# Minibinder variants against a Myxococcota JAB domain protein

The starting design is a 66-residue helical minibinder against a JAB domain-containing protein from a Myxococcota bacterium.

Target sequence: MTTALGTLLGSEKKAQELLSRIPVKNLLFLTRHELHEAGLPYRTAARLECAVSLVKEAMAASAPPPRPLISSKLVYDHVSPLCGYPREESFWILCLDIRQKPLCLEQISMGDIGETTVSLRRIARVAFTANASRIILIHNHPSGDPSPSDNDVALTRHIADALTPIQITVIDHLILGHGCYYSFADHDAM

Starting binder: SRRLAVLGVVALIQLMPDASYEEHRAMSYEHVRRNGFVISRAELEAVIADSTKGDPEDVLRKHLGN

Modelled complex:
């Protein structure tokens, strides 16, 4: 730690001085402004923050594989923090492998949801590129009411039918409300 | 397996009409490889070529019959 930190800071003495004030475990949580307040020149603080960010990304890349999302509740818990509940109706796909482990979550559109606004081309490309066996459709109702419309039902079938020949199965459609959701699969609506 | 390969290749090309010929070929070969479908290279190339030029129903009729 000190040898690598000393190289980054330009001196092992500077590394030892920093660590005398800030435990190494706490360095991972300081912003560049906080590091500057602790006595580092701003550019040095910025470089340290970026180096820590790179290490965090590398550690995340070696994390255990994500768990299978085998229920609508698990899917909801996975996607709702990532979707962010935008003010406009927005549409995502969650790409899954055959064991229902998540591969990616991709936003497809923003604005009114329908056949003309939800690009089948983009859905197919994202899912095919991710090597998805299964996908889950996700969109939000800004009203907070997750009940499906007739358009939601028609769109679900349209997408599912289009992807079947390329061996990608639409296994559910989640409609996100305020702190709640509707699952097509849970309601035998798929 | 040949039937599923043909159906999938036609669908891939129809779903991504803006892709280049080279991209269509790459996706079609990958589709066959991923699913373990058995189709001759000659027929796969013919399906790709026909699908980029013509009506998908005509392509399916030509390669799969009725």
């Amino acid at each position: 730690m000190t040898t690598a930190l000393g190289t980054l800071l330009g001196s092992e003495k500077k590394a030892q001085e920093l660590l005398s004030r800030i435990p190494v475990k706490n360095l991972l949580f300081l912003t560049r402004h906080e590091l500057h307040e602790a006595g580092l020149p701003y550019r040095t603080a910025a470089r340290l923050e970026c180096a820590v960010s790179l290490v965090k990304e590398a550690m995340a890349a070696s994390a255990p594989p994500p768990r299978p999302l085998i229920s609508s509740k698990l899917v909801y818990d996975h996607v709702s923090p990532l979707c962010g509940y935008p003010r406009e109706e927005s549409f995502w796909i969650l790409c899954l492998d055959i064991r229902q482990k998540p591969l990616c979550l991709e936003q497809i559109s923003m604005g009114d949801i329908g056949e003309t606004t939800v690009s089948l081309r983009r859905i197919a490309r994202v899912a095919f590129t991710a090597n998805a066996s299964r996908i889950i459709l996700i969109h939000n109702h800004p009203s907070g009411d997750p009940s499906p419309s007739d358009n939601d039902v028609a769109l679900t079938r349209h997408i599912a039918d289009a992807l079947t020949p390329i061996q990608i199965t639409v296994i559910d459609h989640l409609i996100l409300g305020h702190g709640c959701y509707y699952s097509f699969a849970d309601h035998d609506a798929m | 397996s040949r039937r599923l390969a043909v159906l999938g290749v036609v669908a891939l090309i129809q779903l991504m009409p803006d892709a280049s010929y080279e991209e269509h070929r790459a996706m079609s070969y990958e589709h066959v490889r991923r699913n373990g479908f058995v189709i001759s290279r000659a027929e796969l190339e013919a399906v790709i070529a026909d699908s980029t030029k013509g009506d998908p129903e005509d392509v399916l009729r030509k390669h799969l019959g009725n």

The binder's first two helices and adjoining loops lie across a largely nonpolar target patch of Leu120, Ala124, Phe128, Pro165 and Ile166, bordered by Arg121, Arg125, Asn131 and Gln167. All structures and outcomes here are computed, not measured. Each variant is compared with its parent, the best design up to that point.

## Helices 1 and 2 and the loop between them

What do G8F and L15I do together?

Prediction: The pair is computed to be strongly unfavorable. In the parent's helix 1, Gly8 skims target Pro165 and Ile166, while Leu15 rests against Leu120, Ala124 and Ile166. The variant has no reliable placement. A ring may not fit where glycine sat, or branched isoleucine may fit poorly.

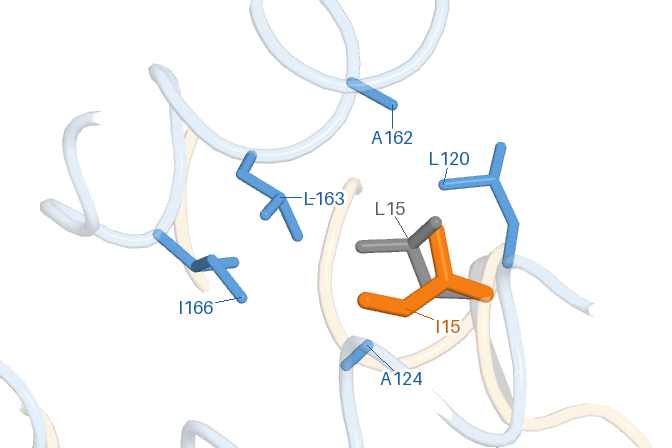
L15I overlaid on the parent's pose near target Leu120, Ala124 and Ile166, with the old side chain gray, the new orange and target residues blue. The close-ups each come from a single predicted structure, whose polar contacts are dashed; the text goes by what most predictions agree on, which may be fewer bonds.

How does H31F fare in helix 2?

Prediction: It is predicted to weaken binding greatly. Binder His31 sits against target Phe128, Ile166 and Gln167, and with phenylalanine the complex is uncertain. The site may need histidine's smaller, polar ring.

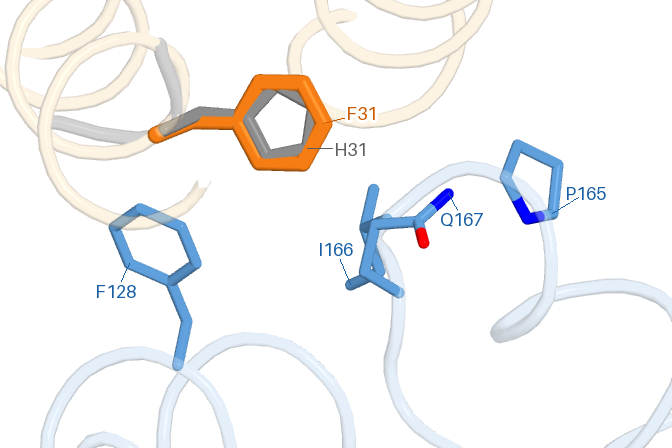
H31F overlaid on the parent's pose near target Phe128, Ile166 and Gln167.

What follows from M16S in the loop?

Prediction: A large loss of binding is expected. Binder Met16 lies along target Ala124 and Arg125, and the variant finds no dependable pose. Serine is probably too short and polar to cover that surface.

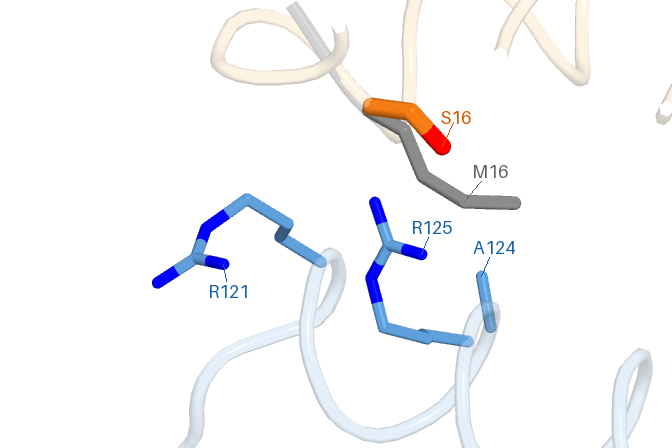
M16S overlaid on the parent's pose near target Arg121, Ala124 and Arg125.

What is the effect of R34A?

Prediction: This replacement is computed to be highly unfavorable. Binder Arg34, in helix 2, leans on target Phe128 and Asn131, hydrogen-bonding to the former's backbone and to the latter. Alanine's side chain cannot make these bonds, which may explain why the variant's position is unresolved.

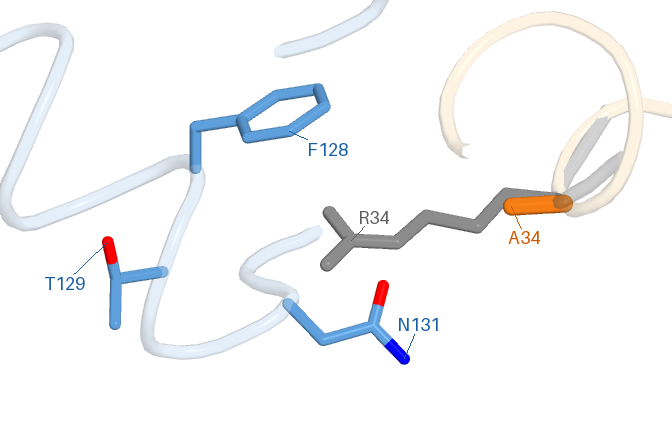
R34A overlaid on the parent's pose near target Phe128 and Asn131.

How do L12Q and M16E combine?

Prediction: They are predicted to weaken binding sharply. Binder Leu12, in helix 1, meets target Phe128 and Ile166, while Met16 covers Ala124 and Arg125. No trustworthy pose emerges. Polar groups plausibly suit this greasy surface poorly, even with arginines near the glutamate, but the replacements cannot be judged separately.

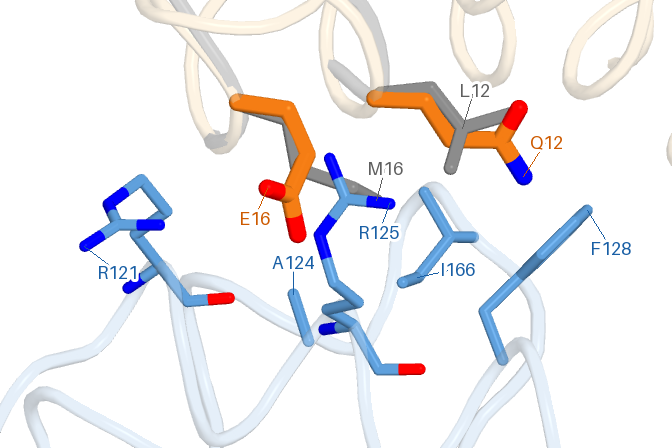
M16E and L12Q overlaid on the parent's pose near target Ala124, Arg125, Phe128 and Ile166.

What about L12F?

Prediction: The computed effect is very unfavorable. Like leucine, the new ring touches target Phe128 and Ile166, but binder His31 loses contact with Phe128. The extra bulk may disturb its neighbors, suggesting that shape matters here as well as hydrophobicity.

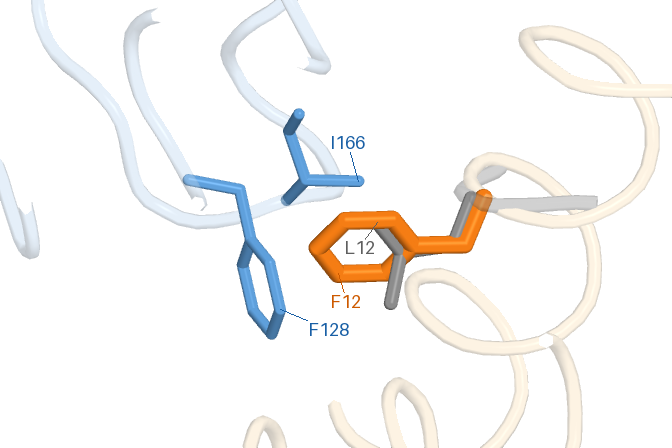
L12F beside target Phe128 and Ile166.

What does R34I do?

Prediction: Binding is predicted to weaken substantially, and the pose is again uncertain. Isoleucine offers more nonpolar surface than alanine, yet neither can reproduce Arg34's hydrogen bonds to target Phe128 and Asn131. Reach and polarity both appear to matter.

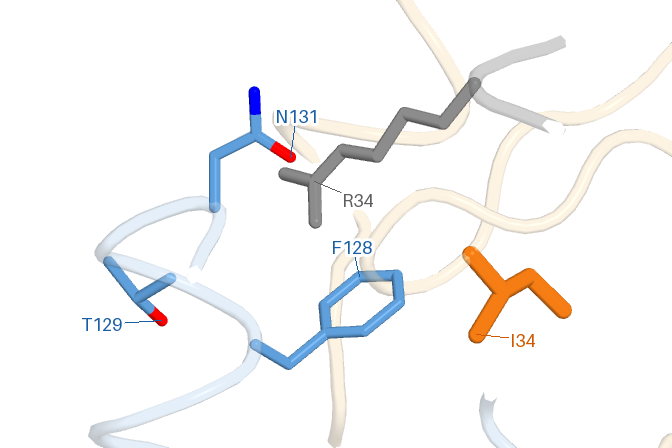
R34I overlaid on the parent's pose near target Phe128 and Asn131.

## The edges of the contact patch

How do E30Q and F37I fare?

Prediction: The combination is computed to be unfavorable. In helix 2, Gln30 keeps glutamate's contact with target Phe128 and adds hydrogen bonds to its backbone and to Asn131. Binder Arg34 leaves Phe128 and bonds to the backbone of target Ala132. In the following loop, Ile37 loses phenylalanine's contact with target Gln167, and binder Leu15 also parts from Ile166. The new bonds apparently do not repay the lost packing.

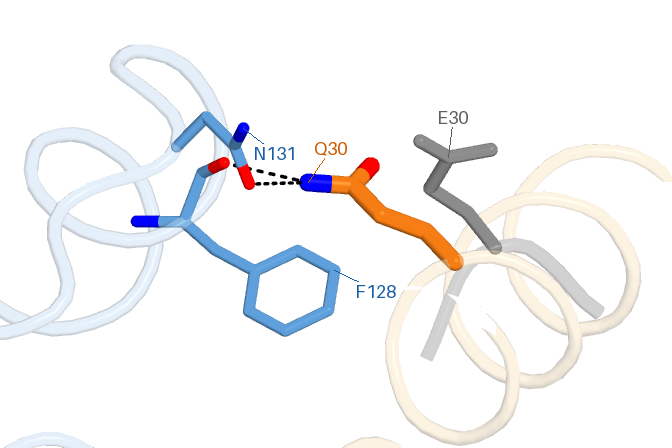
E30Q beside target Phe128 and Asn131.

What happens with E23T?

Prediction: It is predicted to weaken binding markedly. Binder Glu23, in helix 2, has no consistent target contact, whereas threonine grazes Arg125 and binder Leu15 loses Ile166. These shifts hardly explain so large an effect, though glutamate's charge may complement the arginine from a distance.

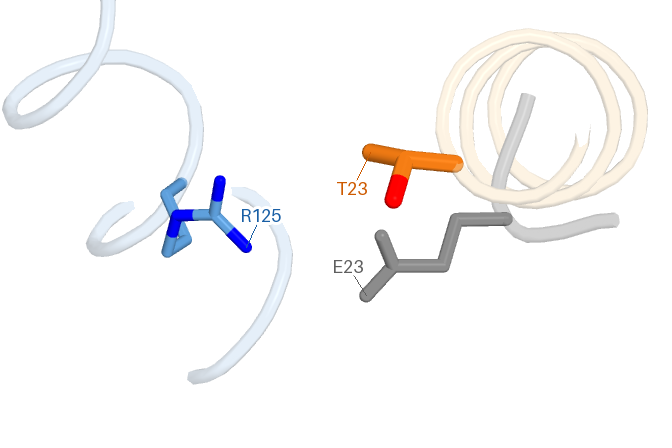
E23T near target Arg125.

What comes of L7R with A19L?

Prediction: The pair is predicted to strengthen binding, and this variant becomes the parent. In helix 1, Arg7 only brushes target Pro165, as leucine did. In the loop, Leu19 lightly reaches target Arg125, where alanine had no lasting contact. Such faint contacts do not account for the gain, and neither replacement can be credited alone.

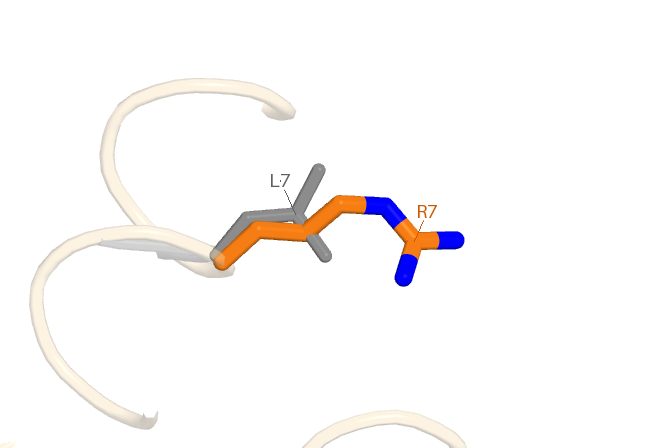
L7R, with no target residue close enough to be drawn.

How about L12I with L19F?

Prediction: Together they are computed to be unfavorable. Binder Ile12 retains target Phe128 but loses Ile166, while Phe19 sits more firmly on Arg125 than leucine did. Binder Met16 gains contact with Phe128 as Glu30 loses it. Isoleucine may fill leucine's space poorly, although Phe19 could also be responsible.

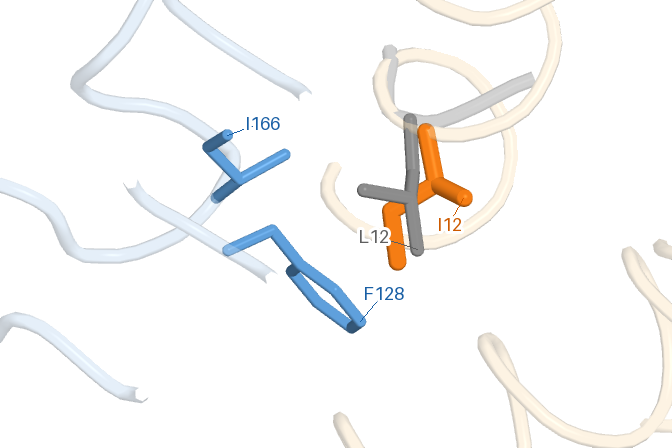
L12I beside target Phe128 and Ile166.

## Helix 3

What does S51V change?

Prediction: It is computed to be favorable and is carried forward, joining L7R and A19L in the parent. Neither serine nor valine at this binder position makes steady target contact, so the interface offers no explanation. An effect on the binder's own fold is possible.

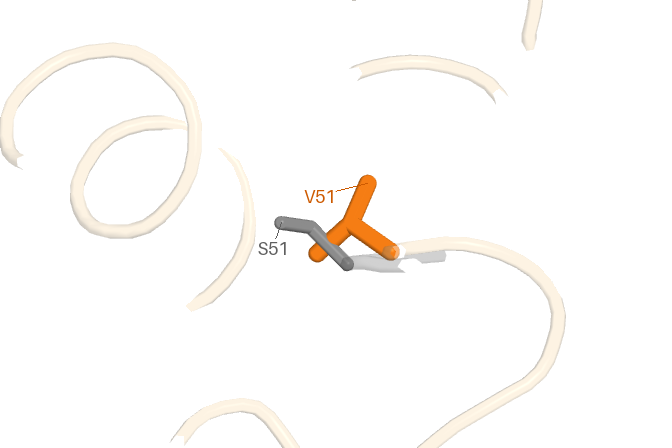
S51V, with no target residue close enough to be drawn.

## Facing the target's arginines and Pro165

What results from M16W and D18L?

Prediction: They are predicted to weaken binding severely. Binder Met16 now spans target Arg121, Ala124 and Arg125; tryptophan gives up Arg121 and reaches Phe128, which binder Glu30 and His31 no longer touch. Leu18 forfeits aspartate's salt bridge to Arg121. Crowding, the lost charge pair or both could be the cause.

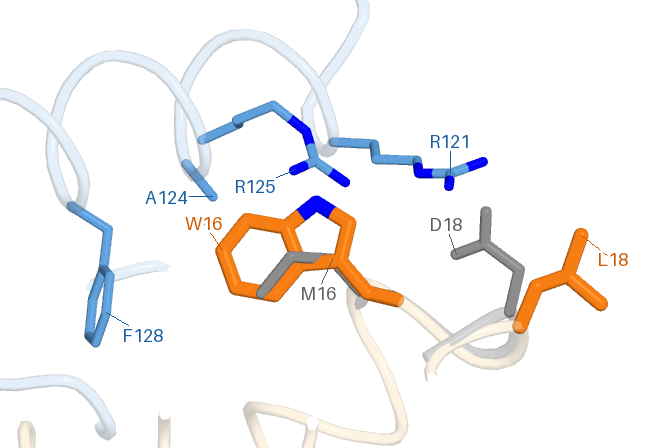
M16W and D18L near target Arg121, Arg125 and Phe128, with the parent overlaid on the variant's pose.

How do R7V and E23R act together?

Prediction: The computed outcome is strongly unfavorable. Binder Val7 skims target Pro165 much as arginine did. Glu23 lightly touches target Arg125 in this parent, and Arg23 puts a positive charge beside it. Repulsion is plausible, and with E23T this suggests a preference for negative charge, though R7V may contribute.

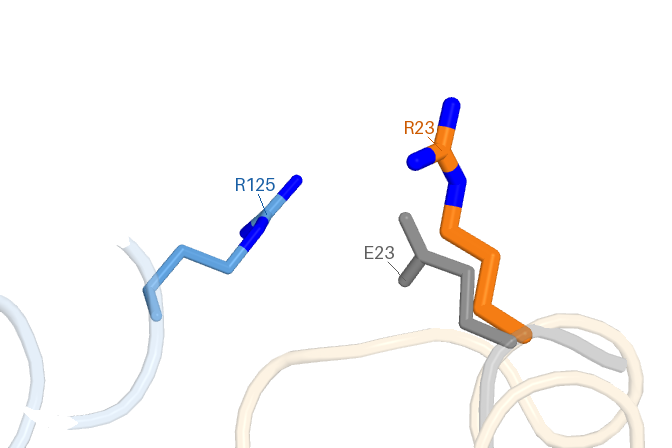
E23R near target Arg125.

What do L4I and R7V do in helix 1?

Prediction: These replacements are predicted to weaken binding. Binder Leu4 grazes target Pro165 and Gln167, Ile4 only Gln167, and position 7 stays in faint contact with Pro165. These small differences give no clear cause. Both variants containing R7V fall behind, but neither isolates it.

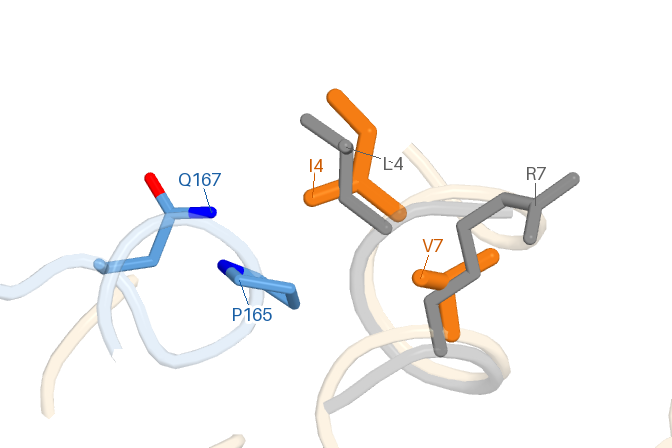
L4I and R7V near target Pro165 and Gln167.

## The resulting interface

The best design carries L7R, A19L and S51V. It has a confidently modelled interface and is predicted to bind far more strongly than the start.

Final binder: SRRLAVRGVVALIQLMPDLSYEEHRAMSYEHVRRNGFVISRAELEAVIADVTKGDPEDVLRKHLGN

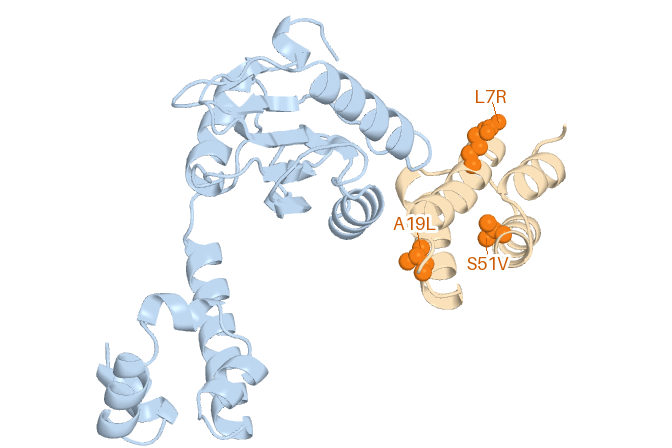
The whole final complex, with the target pale blue, the binder pale orange and side chains that differ from the start as orange spheres.

The predictions favor keeping a closely fitted nonpolar center: binder Leu12 against target Phe128 and Ile166, Leu15 against Ala124 and Ile166, and flexible Met16 along Arg121, Ala124 and Arg125. Binder Ala11 covers Pro165, Met27 and Glu30 flank Phe128, and Asn35 and Phe37 meet Gln167.

Around that center, they favor histidine's compact polar ring at binder position 31, a long hydrogen-bond donor at 34 for target Phe128 and Asn131, and acidic side chains at 18 and 23 toward the target's arginines. Support for Leu15, Asp18 and Phe37 comes only from paired replacements.

They disfavor added bulk or polarity at 12 and 16, shortening Met16, nonpolar replacements at 31 and 34, and positive charge near target Arg125. The computed gains come from the margins and beyond, with the central side chains left intact.